Redesigning a nanobody against elongation factor P

The starting design was a 121-residue nanobody (VHH) modelled against elongation factor P, a bacterial translation factor. Every structure and binding outcome described here came from computation, and none was measured. Residues are numbered sequentially along each chain, without an antibody numbering scheme.

Target sequence: MAIGMSELKKGLKIELGGVPYRIVEYQHVKPGKGAAFVRAKIKSFLDGKVIEKTFHAGDKCEEPNLVEKTMQYLYHDGDTYQFMDIESYEQIALNDSQVGEASKWMLDGMQVQVLLHNDKAISVDVPQVVALKIVETAPNFKGDTSSASKKPATLETGAVVQVPFHVLEGEIIKVNTETEEYLEKVK

Starting nanobody: QVQLVETGGGSVQAGDSLTLSCAASERTLSTFIVGWYRQVPGKEREPVAALAVKTDITNYADSVEGRFTISRDNAKNTMYLRMSSLKPEDTAVYYCAAGRAKVGSLGWDYWGQGTQVTVSS

Structure prediction before any mutation:
Amino acid sequence: MAIGMSELKKGLKIELGGVPYRIVEYQHVKPGKGAAFVRAKIKSFLDGKVIEKTFHAGDKCEEPNLVEKTMQYLYHDGDTYQFMDIESYEQIALNDSQVGEASKWMLDGMQVQVLLHNDKAISVDVPQVVALKIVETAPNFKGDTSSASKKPATLETGAVVQVPFHVLEGEIIKVNTETEEYLEKVK
Amino acid sequence: QVQLVETGGGSVQAGDSLTLSCAASERTLSTFIVGWYRQVPGKEREPVAALAVKTDITNYADSVEGRFTISRDNAKNTMYLRMSSLKPEDTAVYYCAAGRAKVGSLGWDYWGQGTQVTVSS
Repeated sequence: MAIGMSELKKGLKIELGGVPYRIVEYQHVKPGKGAAFVRAKIKSFLDGKVIEKTFHAGDKCEEPNLVEKTMQYLYHDGDTYQFMDIESYEQIALNDSQVGEASKWMLDGMQVQVLLHNDKAISVDVPQVVALKIVETAPNFKGDTSSASKKPATLETGAVVQVPFHVLEGEIIKVNTETEEYLEKVK
Repeated sequence: QVQLVETGGGSVQAGDSLTLSCAASERTLSTFIVGWYRQVPGKEREPVAALAVKTDITNYADSVEGRFTISRDNAKNTMYLRMSSLKPEDTAVYYCAAGRAKVGSLGWDYWGQGTQVTVSS
């Protein structure tokens, strides 16, 4: 389906040269003479890079075939991450680049959103808040609390987050996956 | 080249139990993901249950959760669907599926021929 210049707006998904993008900024320009045009900043779904693209009257771009599916993360087998579509029960493997930073937060059995472009998975989004167990952190000790009362903690997924000094190994904590910040303990 | 053969279907009354078996012609179901599907004539094939190979993670359709159990016996190269408390709505042709997950793509590699389960009121 072709998308014309007049349809361009912030948030719209477009495909150029086989690459899916989201419009993150949009400016309609009407010079005093000559035809109007659109200057847009577009972000690639493939590598996250933002480029500027100018669209003129008569220009068209394609609507990308993007589908988001809810999947359950099953396990990592040393090479790939394994997922199952919760609606169809079909499984798919994703490599490290497709999973990206999401691996910091993924626990077996967790539901995630997988984005597919032309039926091929390209990225994974985890829930904004996850609950994970601390597998290593410094014990509470007197004498060095002046460092803002925070210490690093390694989570069961391997991610490292800063936690308050009173938080201990073996505890389960809620973390914001976007900011990577400790939120609270889970009982 | 793997063939999947379902057995154990038949006619039963509501409330009865049945166990379906799905035998693979060759070894290595231990490396496959496995699932059960069913189809009522005139409707699309729907998922019933799936089992991840290397974990105990299972998934069941809402309509069968608590009543059906998917399992496998790697020594016998066979997977099972134990169906209890059967309802007339469970009447369908049941298919087993198996395969390895592919990087970036969904799908099953192998399907069985199907076995009929009929549940009378």

The nanobody lay across a group of target strands. Its framework residues Tyr37, Pro47, Tyr60 and Ala61 met the target's Ser88 and Tyr89, and Ile33 of CDR1 rested on the target's Gln91. CDR2 covered the target's Leu74, Tyr75, Met84 and Tyr89, with a hydrogen bond to Gln72. CDR3 ran along the target's Glu90 to Ala93 and reached out to Lys69, Met71, Lys120 and Ala121. Each trial made one or two swaps in the best design so far.

Trial 1. S105D replaced a CDR3 serine that hydrogen-bonded to the target's Lys120. Evaluating the swap suggested unchanged binding, and it was not kept. Asp105 formed a salt bridge with the same lysine, and the binder's Gly99 gained a backbone hydrogen bond to the target's Gln91. A salt bridge may add little when it replaces an existing polar contact, since both charges must give up some of their water.

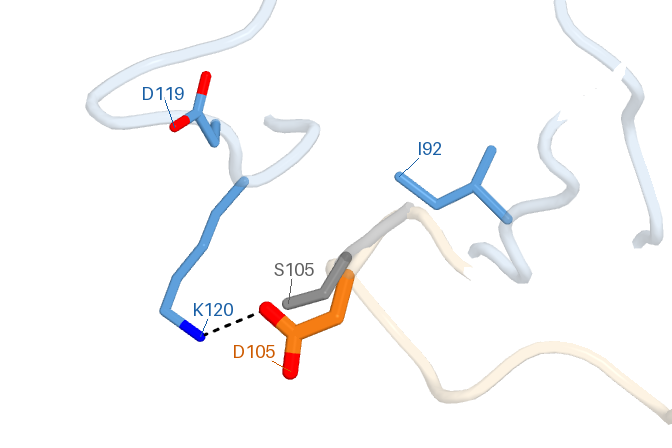
S105D is shown with the old side chain in gray, the new one in orange, and the target's Ile92, Asp119 and Lys120 in blue. The close-ups each come from a single predicted structure, whose polar contacts are dashed; the text follows the consensus of the predictions, so the two can differ.

Trial 2. V103I lengthened a CDR3 side chain that only grazed the target's Thr80, Ala93, Asn95 and Gln98. The variant was predicted to bind about as strongly as the best design so far and was set aside. Ile103 settled against Thr80, while the binder's Ile57 lost its contact with the target's Leu74. This mostly polar patch probably offered little reward for an extra carbon.

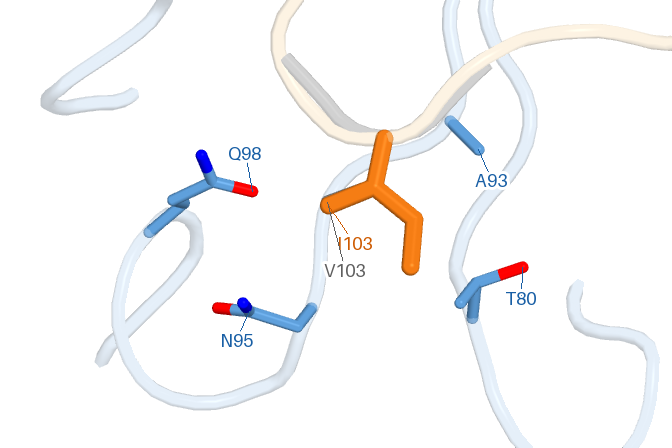
V103I is shown with the target's Thr80, Ala93, Asn95 and Gln98.

Trial 3. K102R exchanged one basic residue for another at a CDR3 position whose backbone hydrogen-bonded to that of the target's Ala93. For predicted binding, the swap was inconsequential, so lysine stayed. Arg102 made the same bond. Because the contact ran through the main chain, either side chain could presumably serve.

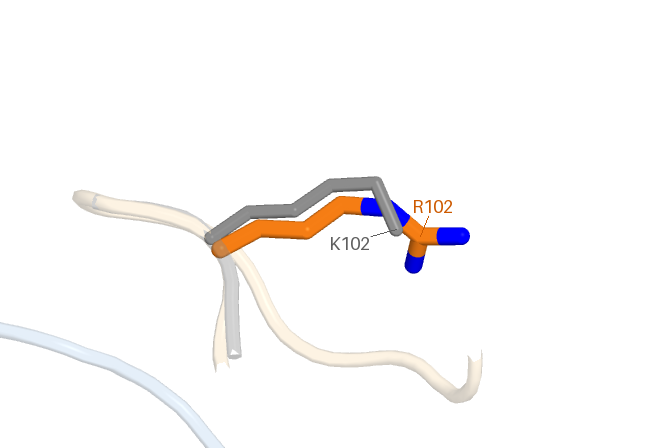
K102R is shown with no target residue near enough to be drawn.

Trial 4. T55S+R100E changed a CDR2 threonine that leaned on the target's Tyr75 and a CDR3 arginine with no stable target contact. With both in place, the nanobody was modelled as neither a tighter nor a weaker binder, and the pair was dropped. Ser55 hydrogen-bonded to the backbone of the target's Leu74, Glu100 only brushed Gln91, and the binder's Trp108 came away from the target's Glu90. Small gains and losses may have cancelled.

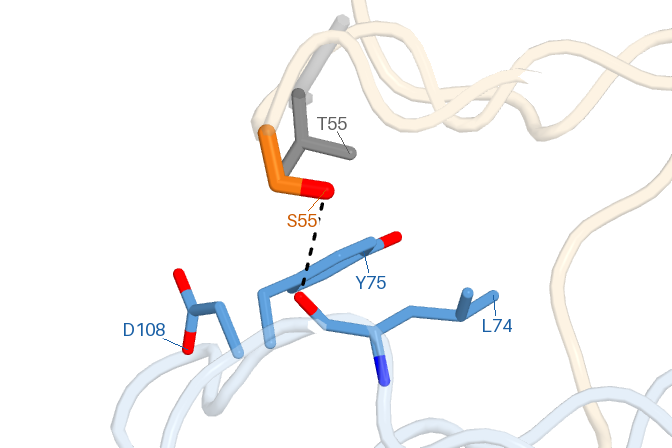
T55S is shown with the target's Leu74, Tyr75 and Asp108.

Trial 5. S105T added a methyl group to the serine that bonded to the target's Lys120. The calculation suggested about the same binding, and serine remained. Thr105 lacked the hydrogen bond and only skimmed the target's Gln91, Ile92, Asp119 and Lys120. Together with trial 1, this implied that the link to Lys120 contributed little.

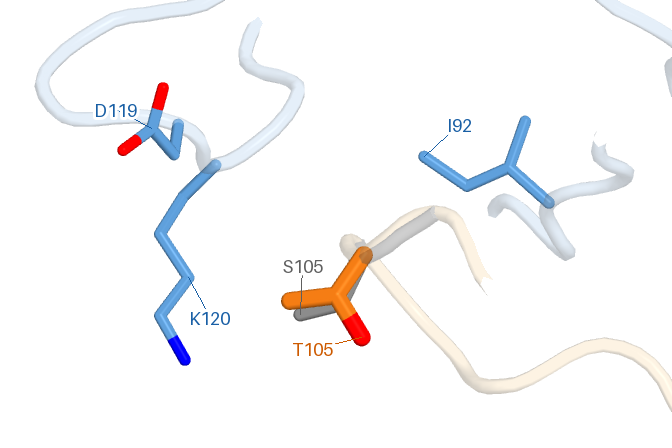
S105T is shown with the target's Ile92, Asp119 and Lys120.

Trial 6. G107P put proline in place of a CDR3 glycine that lightly touched the target's Glu90 and Gln91. The variant was predicted to bind less strongly than the best design so far and was discarded. Pro107 made no lasting contact, and the binder's Ala101, Gly104 and Leu106 lost contacts with the target's Ala93, Ala121 and Lys69, respectively. New CDR1 and CDR2 contacts around the target's Leu74 and Tyr75 did not compensate. Proline restricts the backbone and has no amide hydrogen, so it probably disturbed a loop shape that glycine allowed.

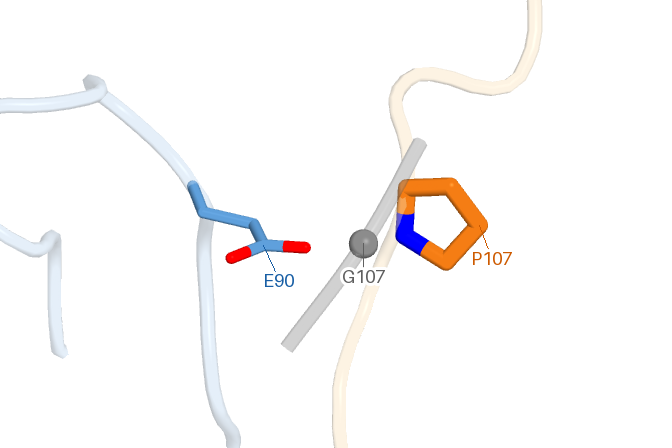
G107P is shown with the target's Glu90.

Trial 7. W108V shrank a CDR3 tryptophan that lay against the target's Glu90. For predicted binding, the swap was harmful, and tryptophan was retained. Val108 hardly reached Glu90, although the binder's Thr31 and Ile33 gained backbone hydrogen bonds to the target's Gln91, and Ile33 also met Met84. The broad indole ring likely covered a surface that valine was too small to span.

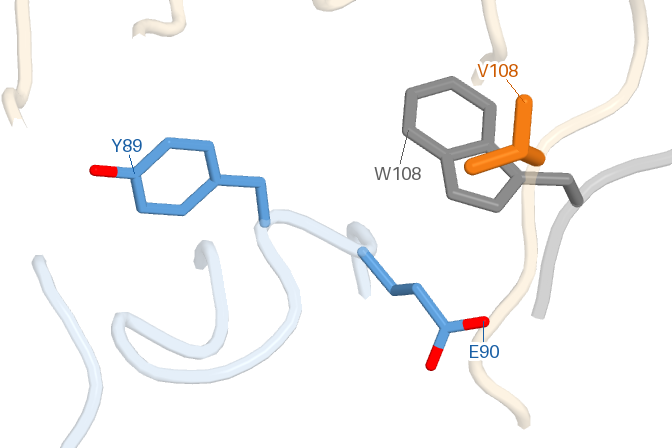
W108V is shown with the target's Tyr89 and Glu90.

Trial 8. A101G removed the methyl group from a CDR3 alanine that sat against the target's Gln91, Ile92 and Ala93. Once it was introduced, the nanobody became a tighter binder in the prediction, and this variant became the best design so far. The Gly101 backbone hydrogen-bonded to the target's Gln82. The binder's Val103 now rested on Ala93, and its Thr31 gained a backbone hydrogen bond to the target's Tyr75. Glycine's small size and conformational freedom may have let the loop fit the strands more closely.

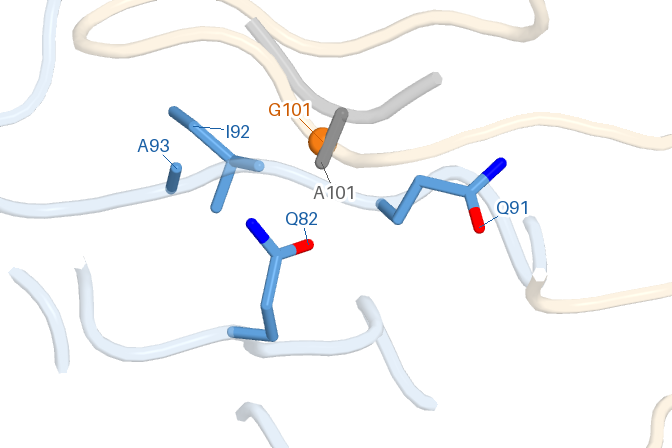
A101G is shown with the target's Gln82, Gln91, Ile92 and Ala93.

Trial 9. I33V+G99L shortened the CDR1 isoleucine, which now touched the target's Leu74 and Gln91, and enlarged a CDR3 glycine that grazed Gln91. Evaluating the pair suggested poorer binding, and it was not kept. Val33 and Leu99 both contacted Gln91, but Val33 fell short of Leu74. Despite some new CDR2 contacts, the binder's Lys102 lost its backbone bond to the target's Ala93, and Leu106 left the target's Lys69 and Met71. Added bulk at position 99 may have displaced CDR3, though neither swap was tested alone.

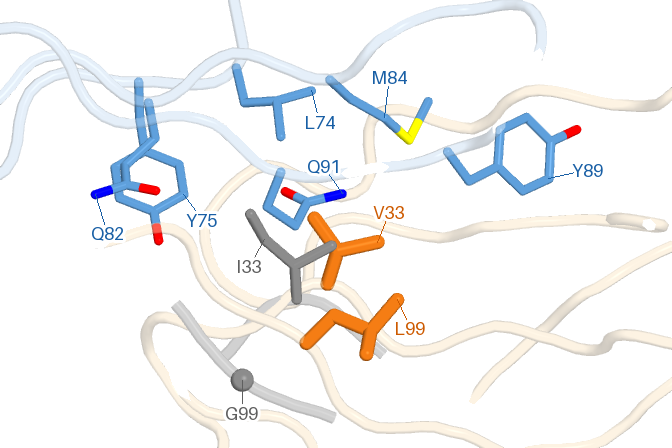
I33V+G99L is shown with the target's Leu74, Tyr75, Gln82, Met84, Tyr89 and Gln91.

Trial 10. G107Y placed an aromatic ring on the binder's Gly107, whose backbone by now hydrogen-bonded to the target's Gln91. The variant was expected to bind less strongly than the best design so far, so glycine stayed. Tyr107 lost that bonding and made only glancing contact with Glu90 and Gln91, while CDR2 picked up contacts with the target's Gly109 and Tyr89. Since proline had also fared worse, the loop probably needed glycine's flexibility or lack of bulk here.

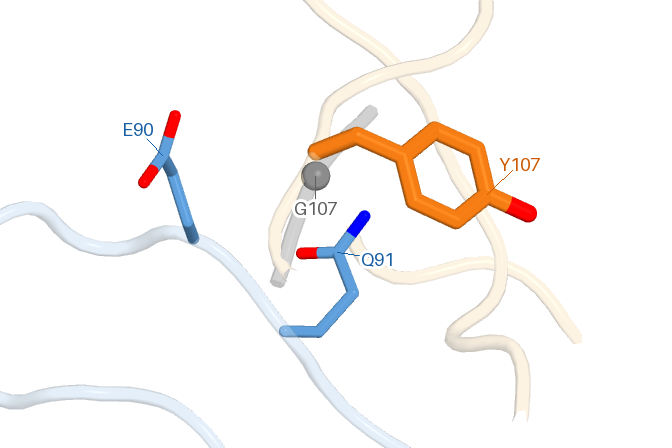
G107Y is shown with the target's Glu90 and Gln91.

Trial 11. I33L+K54N altered the isoleucine lying on the target's Leu74 and Gln91 and a CDR2 lysine lying on Tyr75. The pair made no appreciable difference to computed binding and was set aside. Leu33 kept both contacts, whereas Asn54 scarcely reached Tyr75. The binder's Thr31 and Gly107 each lost a hydrogen bond, and its Ala50 came off the target's Met84. Leucine seemed an adequate stand-in for isoleucine, but the contacts did not explain why these losses were tolerated.

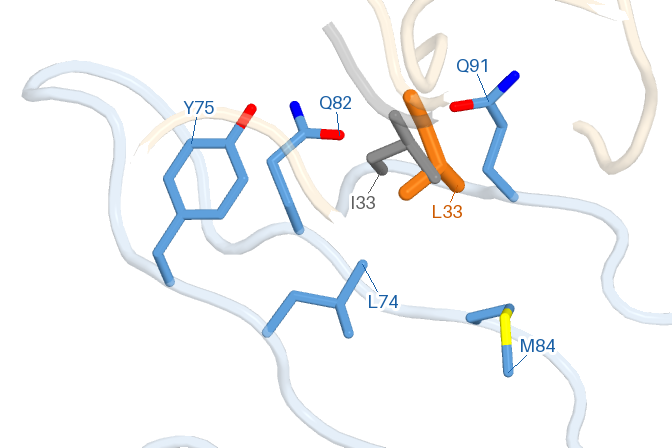
I33L is shown with the target's Leu74, Tyr75, Gln82, Met84 and Gln91.

Trial 12. N59K+G99N replaced a CDR2 asparagine that hydrogen-bonded to the target's Gln72 and touched Met84 and Tyr89, along with the CDR3 glycine beside the target's Gln91. With both introduced, the nanobody was modelled as a weaker binder, and the pair was dropped. Lys59 stayed against Met84 and Tyr89 but lacked the bond to Gln72. Asn99 bonded to the Gln91 backbone, while the binder's Gly107 lost its own bonding to that residue. A side chain at position 99 may again have unsettled CDR3, but a charge beside the hydrophobic Met84 and Tyr89 could also have been responsible.

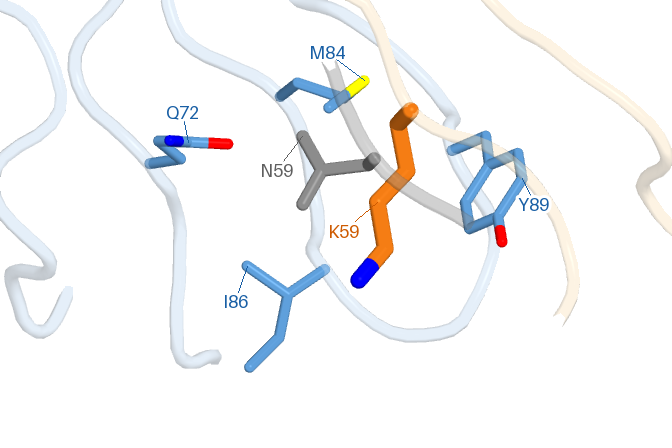
N59K is shown with the target's Gln72, Met84, Ile86 and Tyr89.

Trial 13. I33T+L106F changed the isoleucine on the target's Leu74 and Gln91, and a CDR3 leucine that contacted the target's Lys69, Met71, Glu90, Gln91 and Ile92. The calculation suggested better binding, and the variant became the best design so far. Thr33 gave up Leu74 but hydrogen-bonded to Gln91 while still resting on it. Phe106 gave up Gln91, kept the other contacts and reached the target's Leu116. Elsewhere, the binder's Thr55 traded contact with the target's Tyr75 for a bond to the Leu74 backbone. A hydroxyl suits a glutamine neighbor, and a ring suits the hydrophobic patch of Met71, Ile92 and Leu116, so either swap or both could have helped.

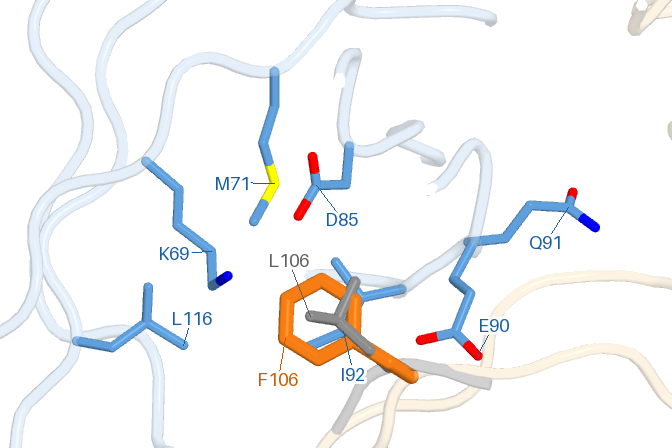
L106F is shown with the target's Lys69, Met71, Asp85, Glu90, Gln91, Ile92 and Leu116.

Trial 14. F106D put an acid in place of the ring that lay on the target's Lys69, Met71, Glu90, Ile92 and Leu116. The variant was predicted to bind less strongly than the best design so far and was discarded. Asp106 lost that packing and sat near the similarly charged Glu90. The binder's Lys54, Thr55 and Arg100 also lost contacts with the target's His76, Leu74 and Asp77. Uncovering the hydrophobic patch was the likely cost, perhaps compounded by repulsion.

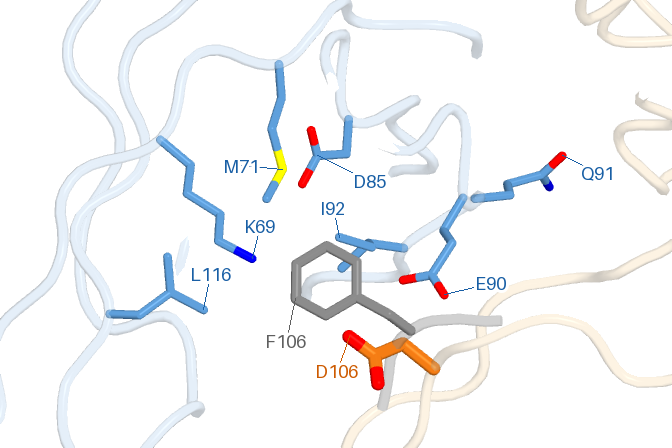
F106D is shown with the target's Lys69, Met71, Asp85, Glu90, Gln91, Ile92 and Leu116.

Trial 15. N59L substituted a hydrophobic residue of similar size for the asparagine that bonded to the target's Gln72 and touched Tyr89. For predicted binding, the swap was neutral, and asparagine remained. Leu59 nestled against the target's Gln72, Met84, Ile86 and Tyr89, and the binder's Ile57 and Trp108 gained contacts with Gln72 and Met84, respectively. Broader packing apparently made up for the missing hydrogen bond, which suggested that the loss of this bond alone did not explain trial 12.

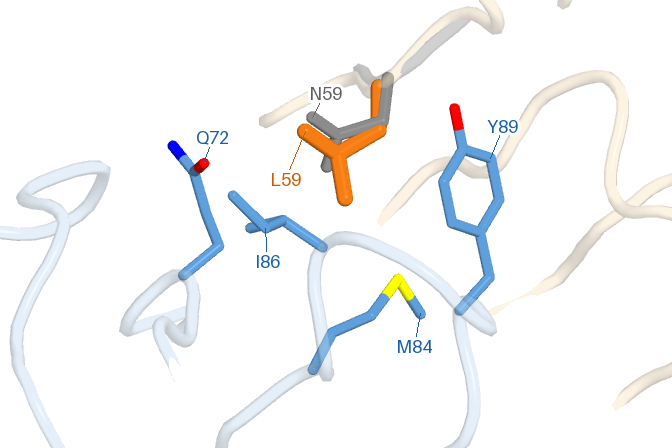
N59L is shown with the target's Gln72, Met84, Ile86 and Tyr89.

Trial 16. V103T+F106V changed the valine resting on the target's Ala93 and the phenylalanine covering the patch around Met71, Ile92 and Leu116. Once both were introduced, the nanobody became a weaker binder in the model, and neither was kept. Thr103 merely brushed the target's Thr80, Ala93 and Gln98. Val106 contacted Glu90, Gln91 and Ile92 but no longer Lys69, Met71 or Leu116. Valine was probably too short for the patch, although the threonine may have shared the cost.

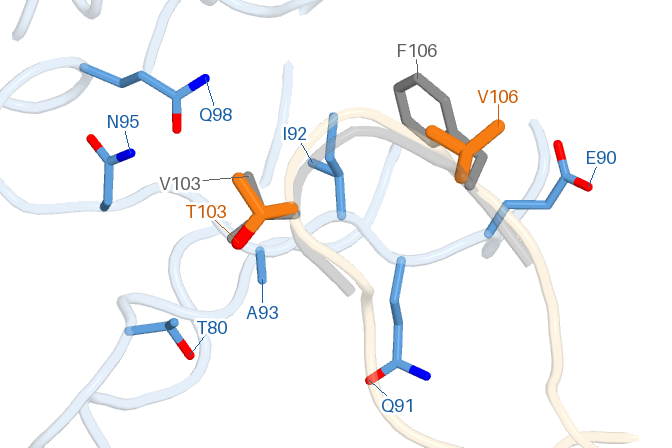
V103T+F106V is shown with the target's Thr80, Glu90, Gln91, Ile92, Ala93, Asn95 and Gln98.

Trial 17. S105R placed a long, basic side chain where the binder's serine now only skimmed the target's Gln91 and Ile92. Evaluating it suggested unchanged binding, so serine stayed. Arg105 touched the same residues just as lightly, and the binder's Gly99 lost a backbone bond to Gln91. With aspartate, threonine and arginine all tolerated, this side chain probably faced mostly solvent.

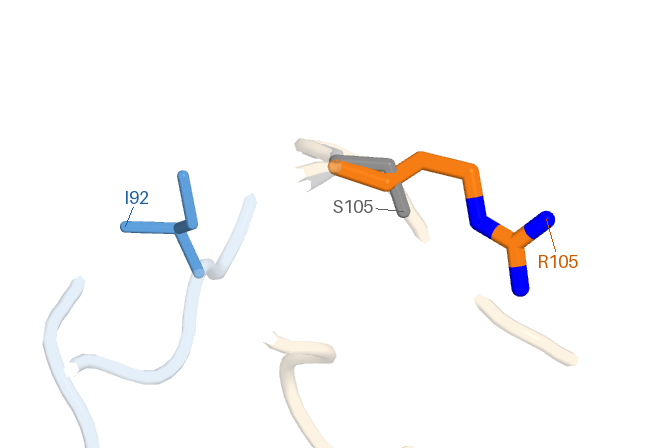
S105R is shown with the target's Ile92.

Trial 18. F106N exchanged the ring on the target's Lys69, Met71, Glu90, Ile92 and Leu116 for a small, uncharged amide. The variant was predicted to bind less strongly than the best design so far and was dropped. Asn106 held on to Ile92 alone, and several contacts shifted elsewhere, with the binder's Lys54, Thr55 and Gly99 losing hydrogen bonds. Since a neutral residue also fared worse, lost hydrophobic coverage seemed a better general explanation at this position than charge repulsion.

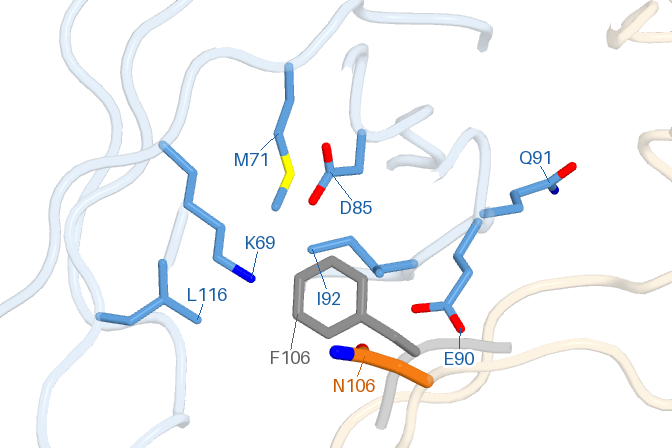
F106N is shown with the target's Lys69, Met71, Asp85, Glu90, Gln91, Ile92 and Leu116.

The best design overall came from trial 13 and carried I33T+A101G+L106F. It was predicted to bind far better than the starting nanobody, with moderate confidence in the modelled interface.

Final nanobody: QVQLVETGGGSVQAGDSLTLSCAASERTLSTFTVGWYRQVPGKEREPVAALAVKTDITNYADSVEGRFTISRDNAKNTMYLRMSSLKPEDTAVYYCAAGRGKVGSFGWDYWGQGTQVTVSS

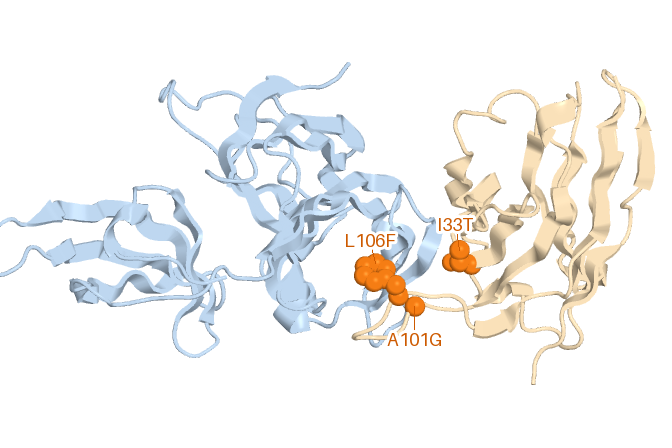
The final complex is shown with the target in pale blue, the binder in pale orange and the side chains that differ from the start as orange spheres.

Against this target, the predictions favored a CDR3 that fitted closely along the target's Glu90 to Ala93 strand. They favored a large hydrophobic side chain at binder position 106, covering the target's Met71, Ile92 and Leu116, and a broad one such as tryptophan at 108, beside the target's Tyr89 and Glu90. Glycine was preferred at binder positions 101 and 107, where the backbone bonded to the target's Gln82 and Gln91. Threonine at 33 offered Gln91 a hydrogen bond, though its benefit was never separated from that of Phe106. The framework and CDR2 contacts around the target's Leu74, Tyr75, Ser88 and Tyr89 completed the interface, with either asparagine or leucine acceptable at binder position 59.

The predictions argued against small or polar residues at binder position 106, valine at 108, and proline or tyrosine at 107. They also counselled caution about replacing Gly99, which was changed only in pairs that fared worse. The swaps tried singly at 102, 103 and 105 made little predicted difference, even when one created a salt bridge.